Side-chain choices in a minibinder against protein N-terminal glutamine amidohydrolase

This site on protein N-terminal glutamine amidohydrolase from Euthyneura poses a problem of mixed chemistry. Nonpolar side chains on strands and a helix lie among loops rich in charges and amides, so a binder must cover greasy surface while compensating any polar group it takes away from water. An 86-residue minibinder was varied against it, each mutant being made from the current lead and compared with it. All structures and shifts in binding were computed from predicted interfaces, and none was measured.

Target sequence: MVKERCTEYELMKCFCVFISNSAKKVPLWHQKASRNPERLVVWDYHVIFMYYDTDTSLVYDLDTELGFPCTLKEYVSACIGDERTLKKQFWRMFRVIPALEYLSTFASDRSHMLNDEKEWLATPPKYPPIKCLGVDNNISEFISMDQSTNHGDVFNLQQFLSRFQL

Starting binder sequence: QSFYRKYRNNKYYKKAKKKIEELDKKEEVTYEDLEEAYEILAEALRELGKKAGVDVEADLDLLEFALNRGSKGLMIDIAEKVLFNP

Predicted structure:
């Protein structure tokens, strides 16, 4: 209880981010799963964990060829790329969910959604302290980019970058 | 999605699957190989989309994107995603 409350204070800087669009076709570059020279994959959706402190924006994504973590600037430049080369139906939308809000969705199963406690002691964390891919029952609520749902906020790319001061 | 799995015996589905298998086996592909694959896949999407009552325009644009990149791996990955495996 006391230890979890200290952890909640540190989690205030953390976010789960769902990347999708209405077409469920989101291109990302430098993906380990790709067989092409640019390492491009087209996902139905993709999930990353973020840490954001006043001067630091970090992305944790095991599916990329980048560092774990990497900076948001590196991730945007390498993996997200320039939307001007894409038709609008492939433009990515970003559902940004504060980690504490995400955990509250699983209040009765909160401890299952938390990772090893030693990852929580580092600032920024060495590993994501929460499991952004939770139980399958609610996944469609997080993948949808319809702003009428109550989970976090949905941004286009420009709004996403502005939210994290890029 | 897997809208098209129930059509796996359809001539367009089978032609597209055979073409992708042939493409995957070629160590080196030409742009003409990719163009032929694109045309066969696009035809399959149009015909099967019509039968399933599904709008395929985003899928067709994604195949065209793969062709314009000139990548065998991307063409195969996209064909699996839009036609053969959800």

For the I78->M mutant, predicted binding to the target improved over the start. The starting design had no dependable placement on the target, whereas M78, in binder helix 4, rested against the target's strand residue V42. Methionine is longer and more flexible than isoleucine, which may have helped it reach the valine. This mutant became the current lead.

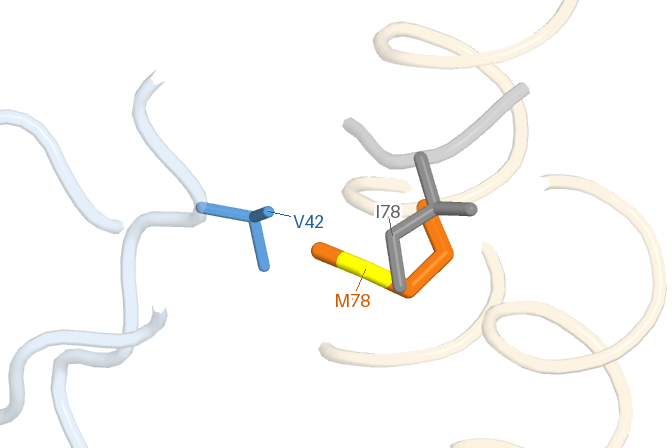
I78->M beside target V42, with the old side chain gray, the new one orange and target residues blue. These views use one predicted model apiece and draw its polar contacts as dashes; the description keeps to bonds found in a majority of the models.

According to the prediction, the L74->S mutant bound far worse than the current lead. L74, also in helix 4, had lain against target N36 and L40, and with serine the binder could not be placed reliably. A small hydroxyl side chain presumably could not replace leucine's nonpolar surface.

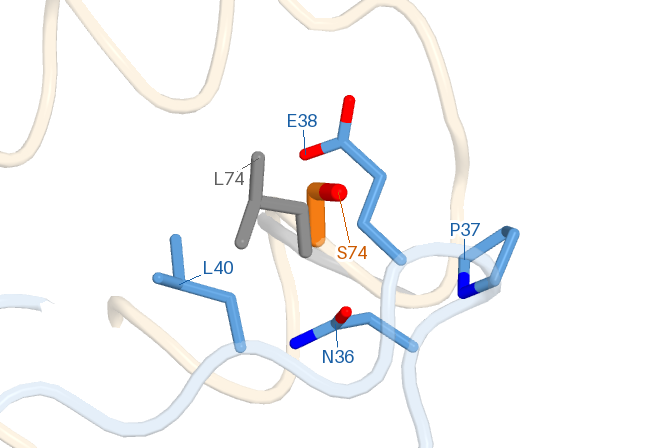
L74->S laid onto the earlier design's pose, near target N36, P37, E38 and L40.

The L74->A change seemed to hurt modelled binding badly. Leucine's packing against target N36 and L40 gave way to an uncertain arrangement of the two proteins. Alanine is nonpolar but short, which suggested that the position needed bulk as well.

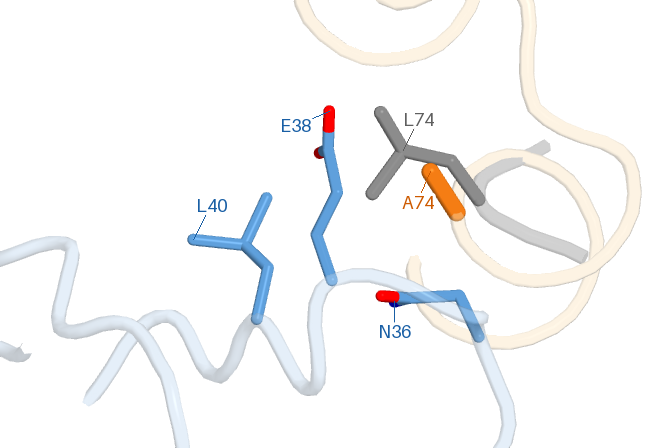
L74->A with target N36, E38 and L40.

Our model suggested that L74->F had little effect on recognition of the target. The ring kept leucine's contacts with target N36 and L40 and also reached V42, but binder D77 lost its hydrogen bonding to target N36. Gain and loss may have cancelled, and leucine was retained.

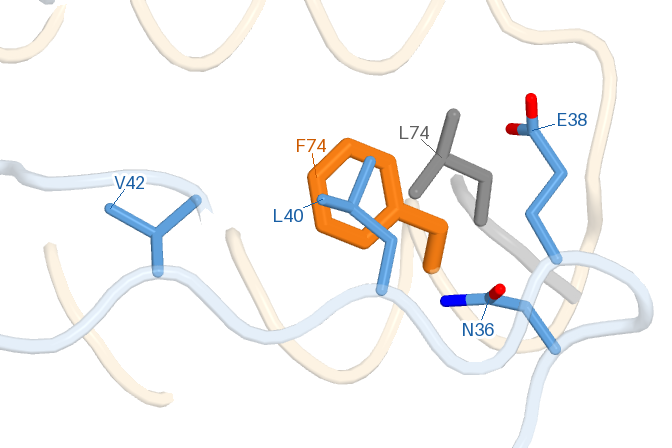
L74->F with target N36, E38, L40 and V42.

For the D55->S mutant, computed binding stayed about the same. Neither aspartate nor serine at this binder loop position touched the target consistently, which fitted the result. The binder did adopt a different pose, a shift these contacts did not explain. The change was not carried forward.

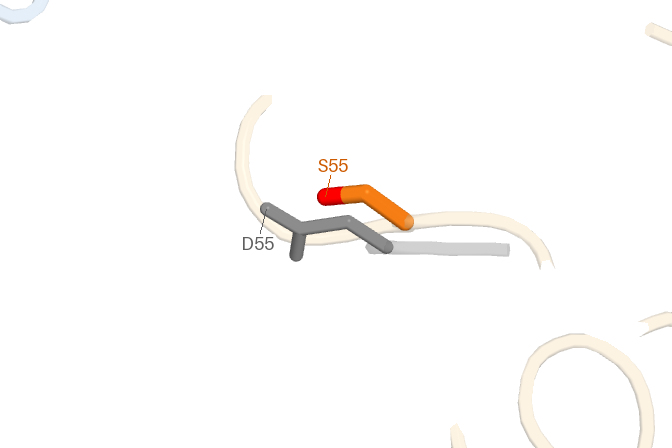
D55->S with the old binder laid onto the new pose and no target residue close enough to draw.

The prediction had the D77->V mutant binding far worse than the current lead. D77, in helix 4, had hydrogen-bonded to both the backbone and the side chain of target N36. Valine's side chain cannot accept a hydrogen bond, a likely reason why no well-defined complex emerged.

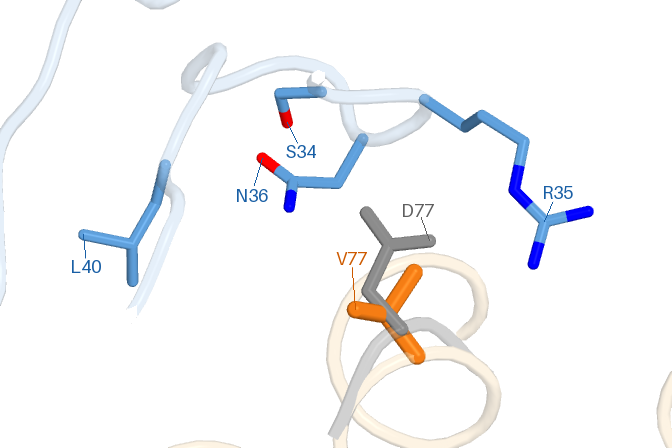
D77->V with target S34, R35, N36 and L40.

The K81->L change appeared to weaken predicted binding. From helix 4, K81 had leaned on target V42, hydrogen-bonded to its backbone and formed a salt bridge with target D44. With leucine the docking became uncertain, probably because hydrocarbon alone could not do the work of the charged amino group. Lysine stayed.

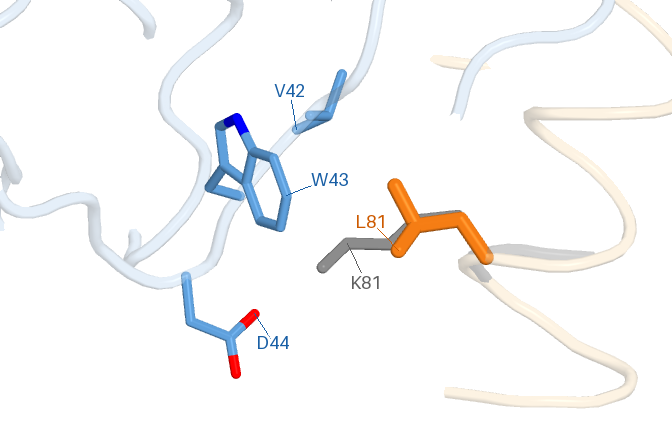
K81->L laid onto the earlier design's pose, near target V42, W43 and D44.

Our model suggested that F65->Y greatly enhanced recognition of the target. F65, in binder helix 3, had contacted target L40 and L86, while Y65 instead lay against the target's loop residue E38 and hydrogen-bonded to it. Elsewhere, binder A58 gained contact with target Q89 and F90, and binder E64 lost its salt bridge to target K87. The added hydroxyl may have reseated the helix by giving the ring a polar partner. This mutant, carrying I78->M + F65->Y, became the current lead.

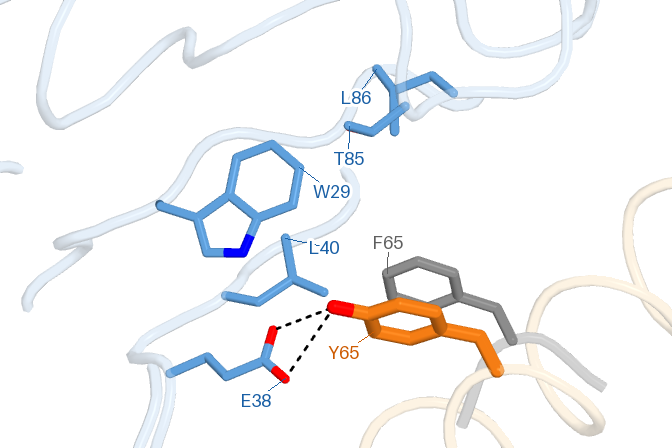
F65->Y with target W29, E38, L40, T85 and L86.

For the D77->P mutant, expected binding deteriorated sharply. Aspartate had hydrogen-bonded to target N36, and proline left the binder without a settled position. Proline can distort a helix, but given the valine result, losing the carboxylate may have been enough.

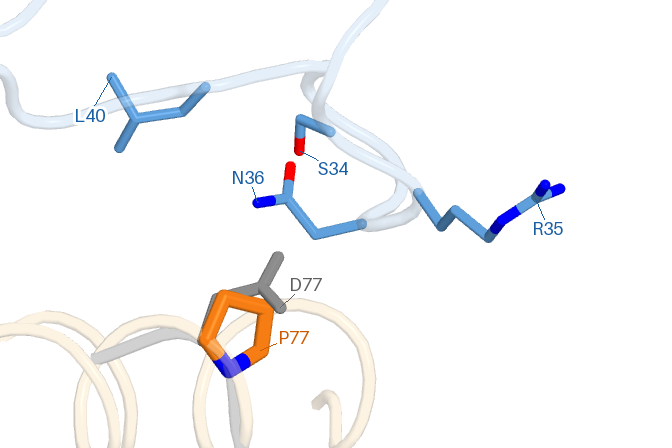
D77->P laid onto the earlier design's pose, near target S34, R35, N36 and L40.

According to the prediction, the L74->K mutant bound much more weakly than the current lead. Where leucine had covered target N36 and L40, lysine gave no trustworthy interface. It has ample length, so the likely trouble was carrying a charge into a partly buried spot.

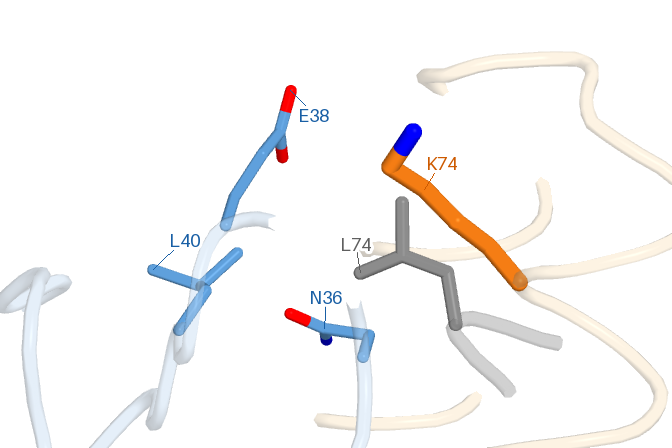
L74->K with target N36, E38 and L40.

In the model, D77->K seemed very damaging to binding. It removed the aspartate that hydrogen-bonded to target N36, and the complex became ill defined. Lysine is polar, but it donates hydrogen bonds where aspartate accepts them, and its positive charge may also have been unwelcome near target R35.

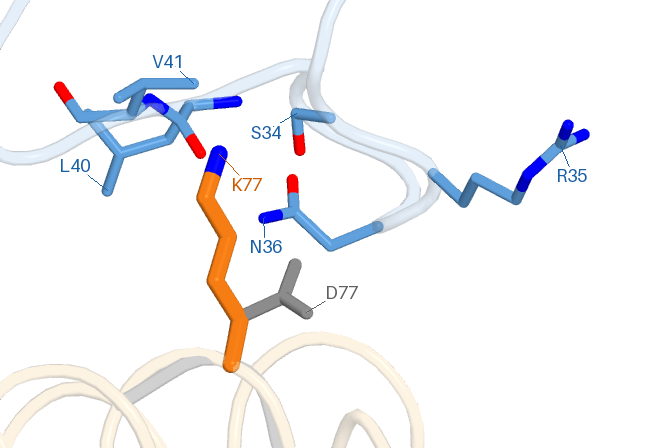
D77->K laid onto the earlier design's pose, near target S34, R35, N36, L40 and V41.

Our model indicated that D61->Q severely hindered recognition of the target. D61, in helix 3, had sat against target K87 and F90, with a salt bridge to K87 and a hydrogen bond to target Q89. The mutant had no reliable binding mode. Glutamine can still form hydrogen bonds, so the missing charge, the extra length or both were probably responsible.

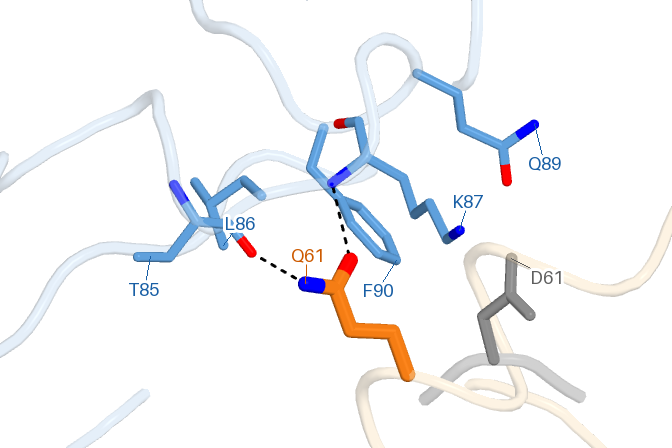
D61->Q with target T85, L86, K87, Q89 and F90.

For the S71->M mutant, predicted binding fell steeply. S71, in a binder loop, had only grazed target P37, yet with methionine the binder's placement was in doubt. So slight a contact did not explain the result, although crowding or an altered loop shape was possible.

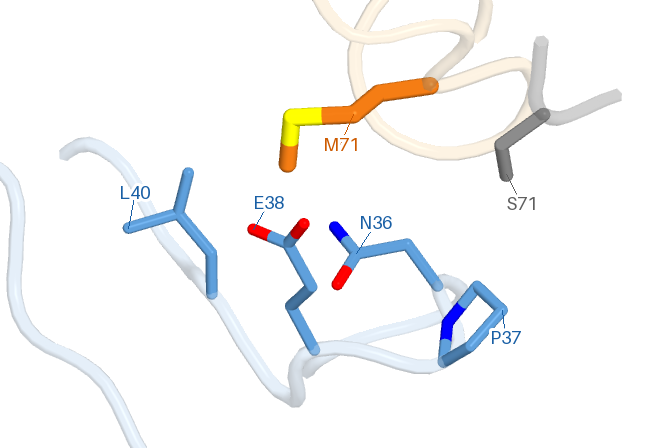
S71->M with target N36, P37, E38 and L40.

The L74->Q mutant was predicted to bind far worse than the current lead. No convincing interface replaced leucine's contacts with target N36 and L40. Because glutamine is close to leucine in size, this pointed to polarity as a liability in its own right.

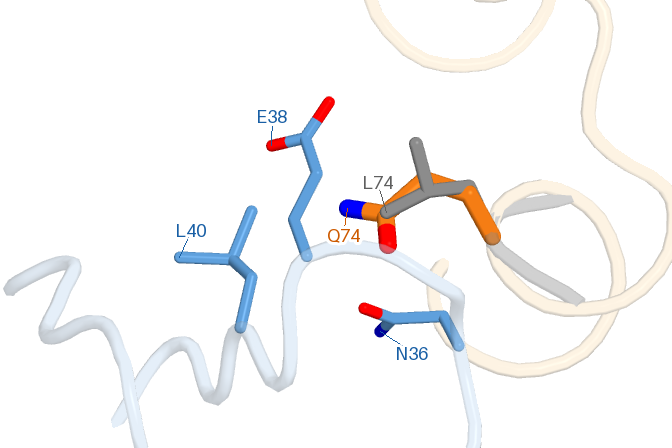
L74->Q laid onto the earlier design's pose, near target N36, E38 and L40.

The A58->I change seemed to do great harm to computed binding. A58, in helix 3, had nestled against target K25, Q89 and F90, and with isoleucine the model could not seat the binder with any certainty. A space that suited a methyl group probably had no room for a larger, branched side chain.

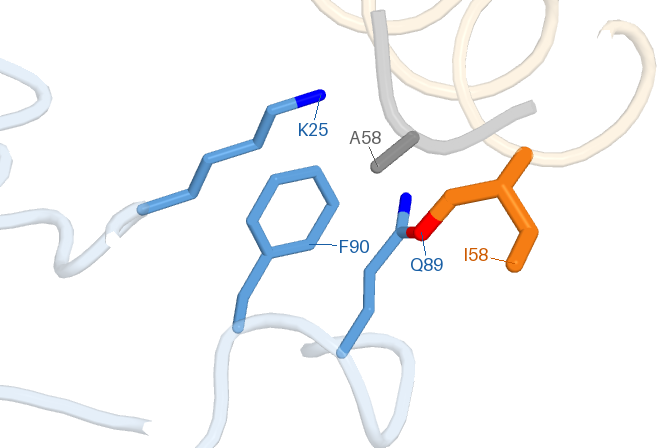
A58->I with target K25, Q89 and F90.

Our model suggested that L62->Q strongly impaired recognition of the target. One turn further along helix 3, L62 had touched target K25, V42 and F90, whereas the mutant lacked a clear docking arrangement. An amide would plausibly pay to shed its water among those hydrocarbon surfaces and get little back. The current lead remained I78->M + F65->Y.

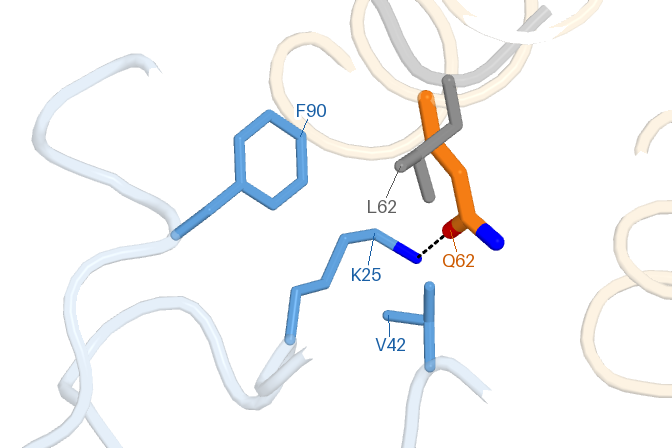
L62->Q with target K25, V42 and F90.

For the G73->E mutant, modelled binding improved. G73, in helix 4, had scarcely brushed target N36, and glutamate packed against it. Glutamate also favors a helix more than glycine does, so both the added contact and a steadier backbone may have contributed. No salt bridge from E73 appeared, leaving the role of its charge open. This change joined the current lead.

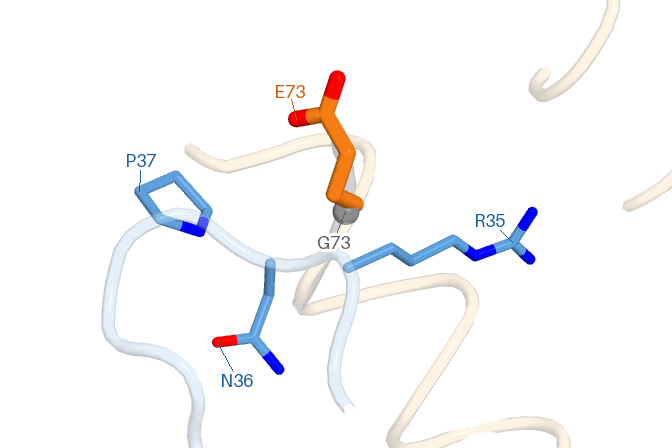
G73->E with target R35, N36 and P37.

According to the prediction, the L74->Y mutant bound far worse than the current lead. Leucine in this lead contacted target N36, while tyrosine spread over target N36, P37, E38 and L40 and hydrogen-bonded to E38. Binder D77 also gained a hydrogen bond to target S34. However, binder Y65 lost both its hydrogen bond and its packing with target E38. The new tyrosine apparently took that partner away, and its wider footprint did not repay the loss. Phenylalanine had been tolerated here, which implicated the hydroxyl, though that comparison was made before Y65 and E73 were present.

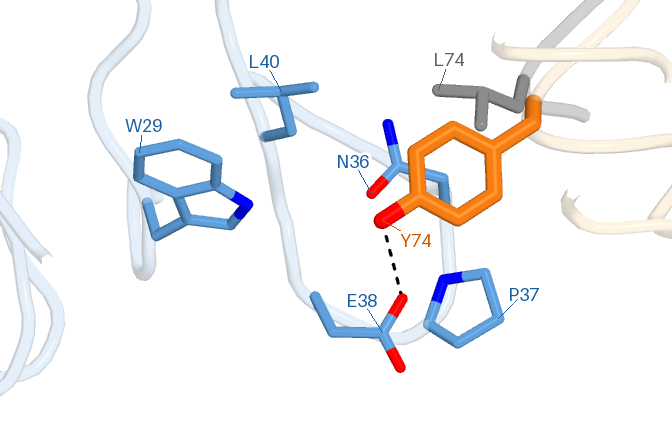
L74->Y with target W29, N36, P37, E38 and L40.

The best design overall was I78->M + F65->Y + G73->E. It had a confidently modelled interface and was predicted to bind far better than the start.

Final binder sequence: QSFYRKYRNNKYYKKAKKKIEELDKKEEVTYEDLEEAYEILAEALRELGKKAGVDVEADLDLLEYALNRGSKELMIDMAEKVLFNP

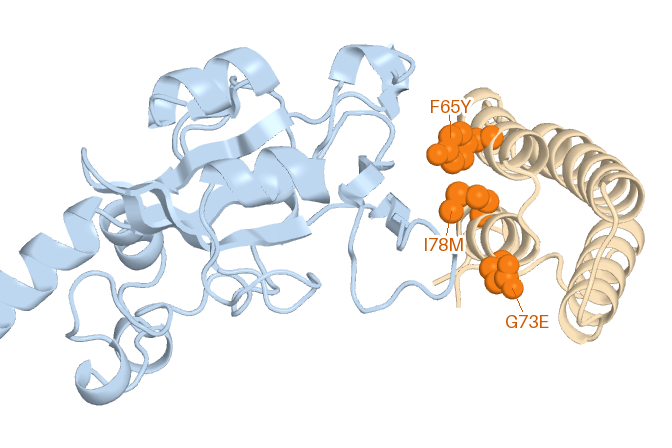
The whole final complex, with the target pale blue, the binder pale orange and the side chains that differ from the start as orange spheres.

The predictions favored a binder that meets this target through helices 3 and 4, with nonpolar packing flanked by matched polar groups. On helix 3, that meant a small residue at 58 against target K25, Q89 and F90, aspartate at 61 for target K87 and Q89, leucine at 62 against target V42 and F90, and tyrosine at 65 for target E38. On helix 4, it meant glutamate over glycine at 73 and a sizeable, wholly nonpolar residue at 74, both beside target N36. Aspartate at 77 served target R35 and N36, methionine at 78 covered target V42, and lysine at 81 reached target V42 and D44. Binder D24, D59 and R69 formed further salt bridges with target R35, K25 and E38, respectively, but were never varied.

The predictions argued against small, charged or polar-tipped side chains at binder position 74, an amide at 62, added bulk at 58 or 71, and giving up the charges at 61, 77 or 81. They also favored preserving the pairing of binder Y65 with target E38 over gaining extra contacts at its expense.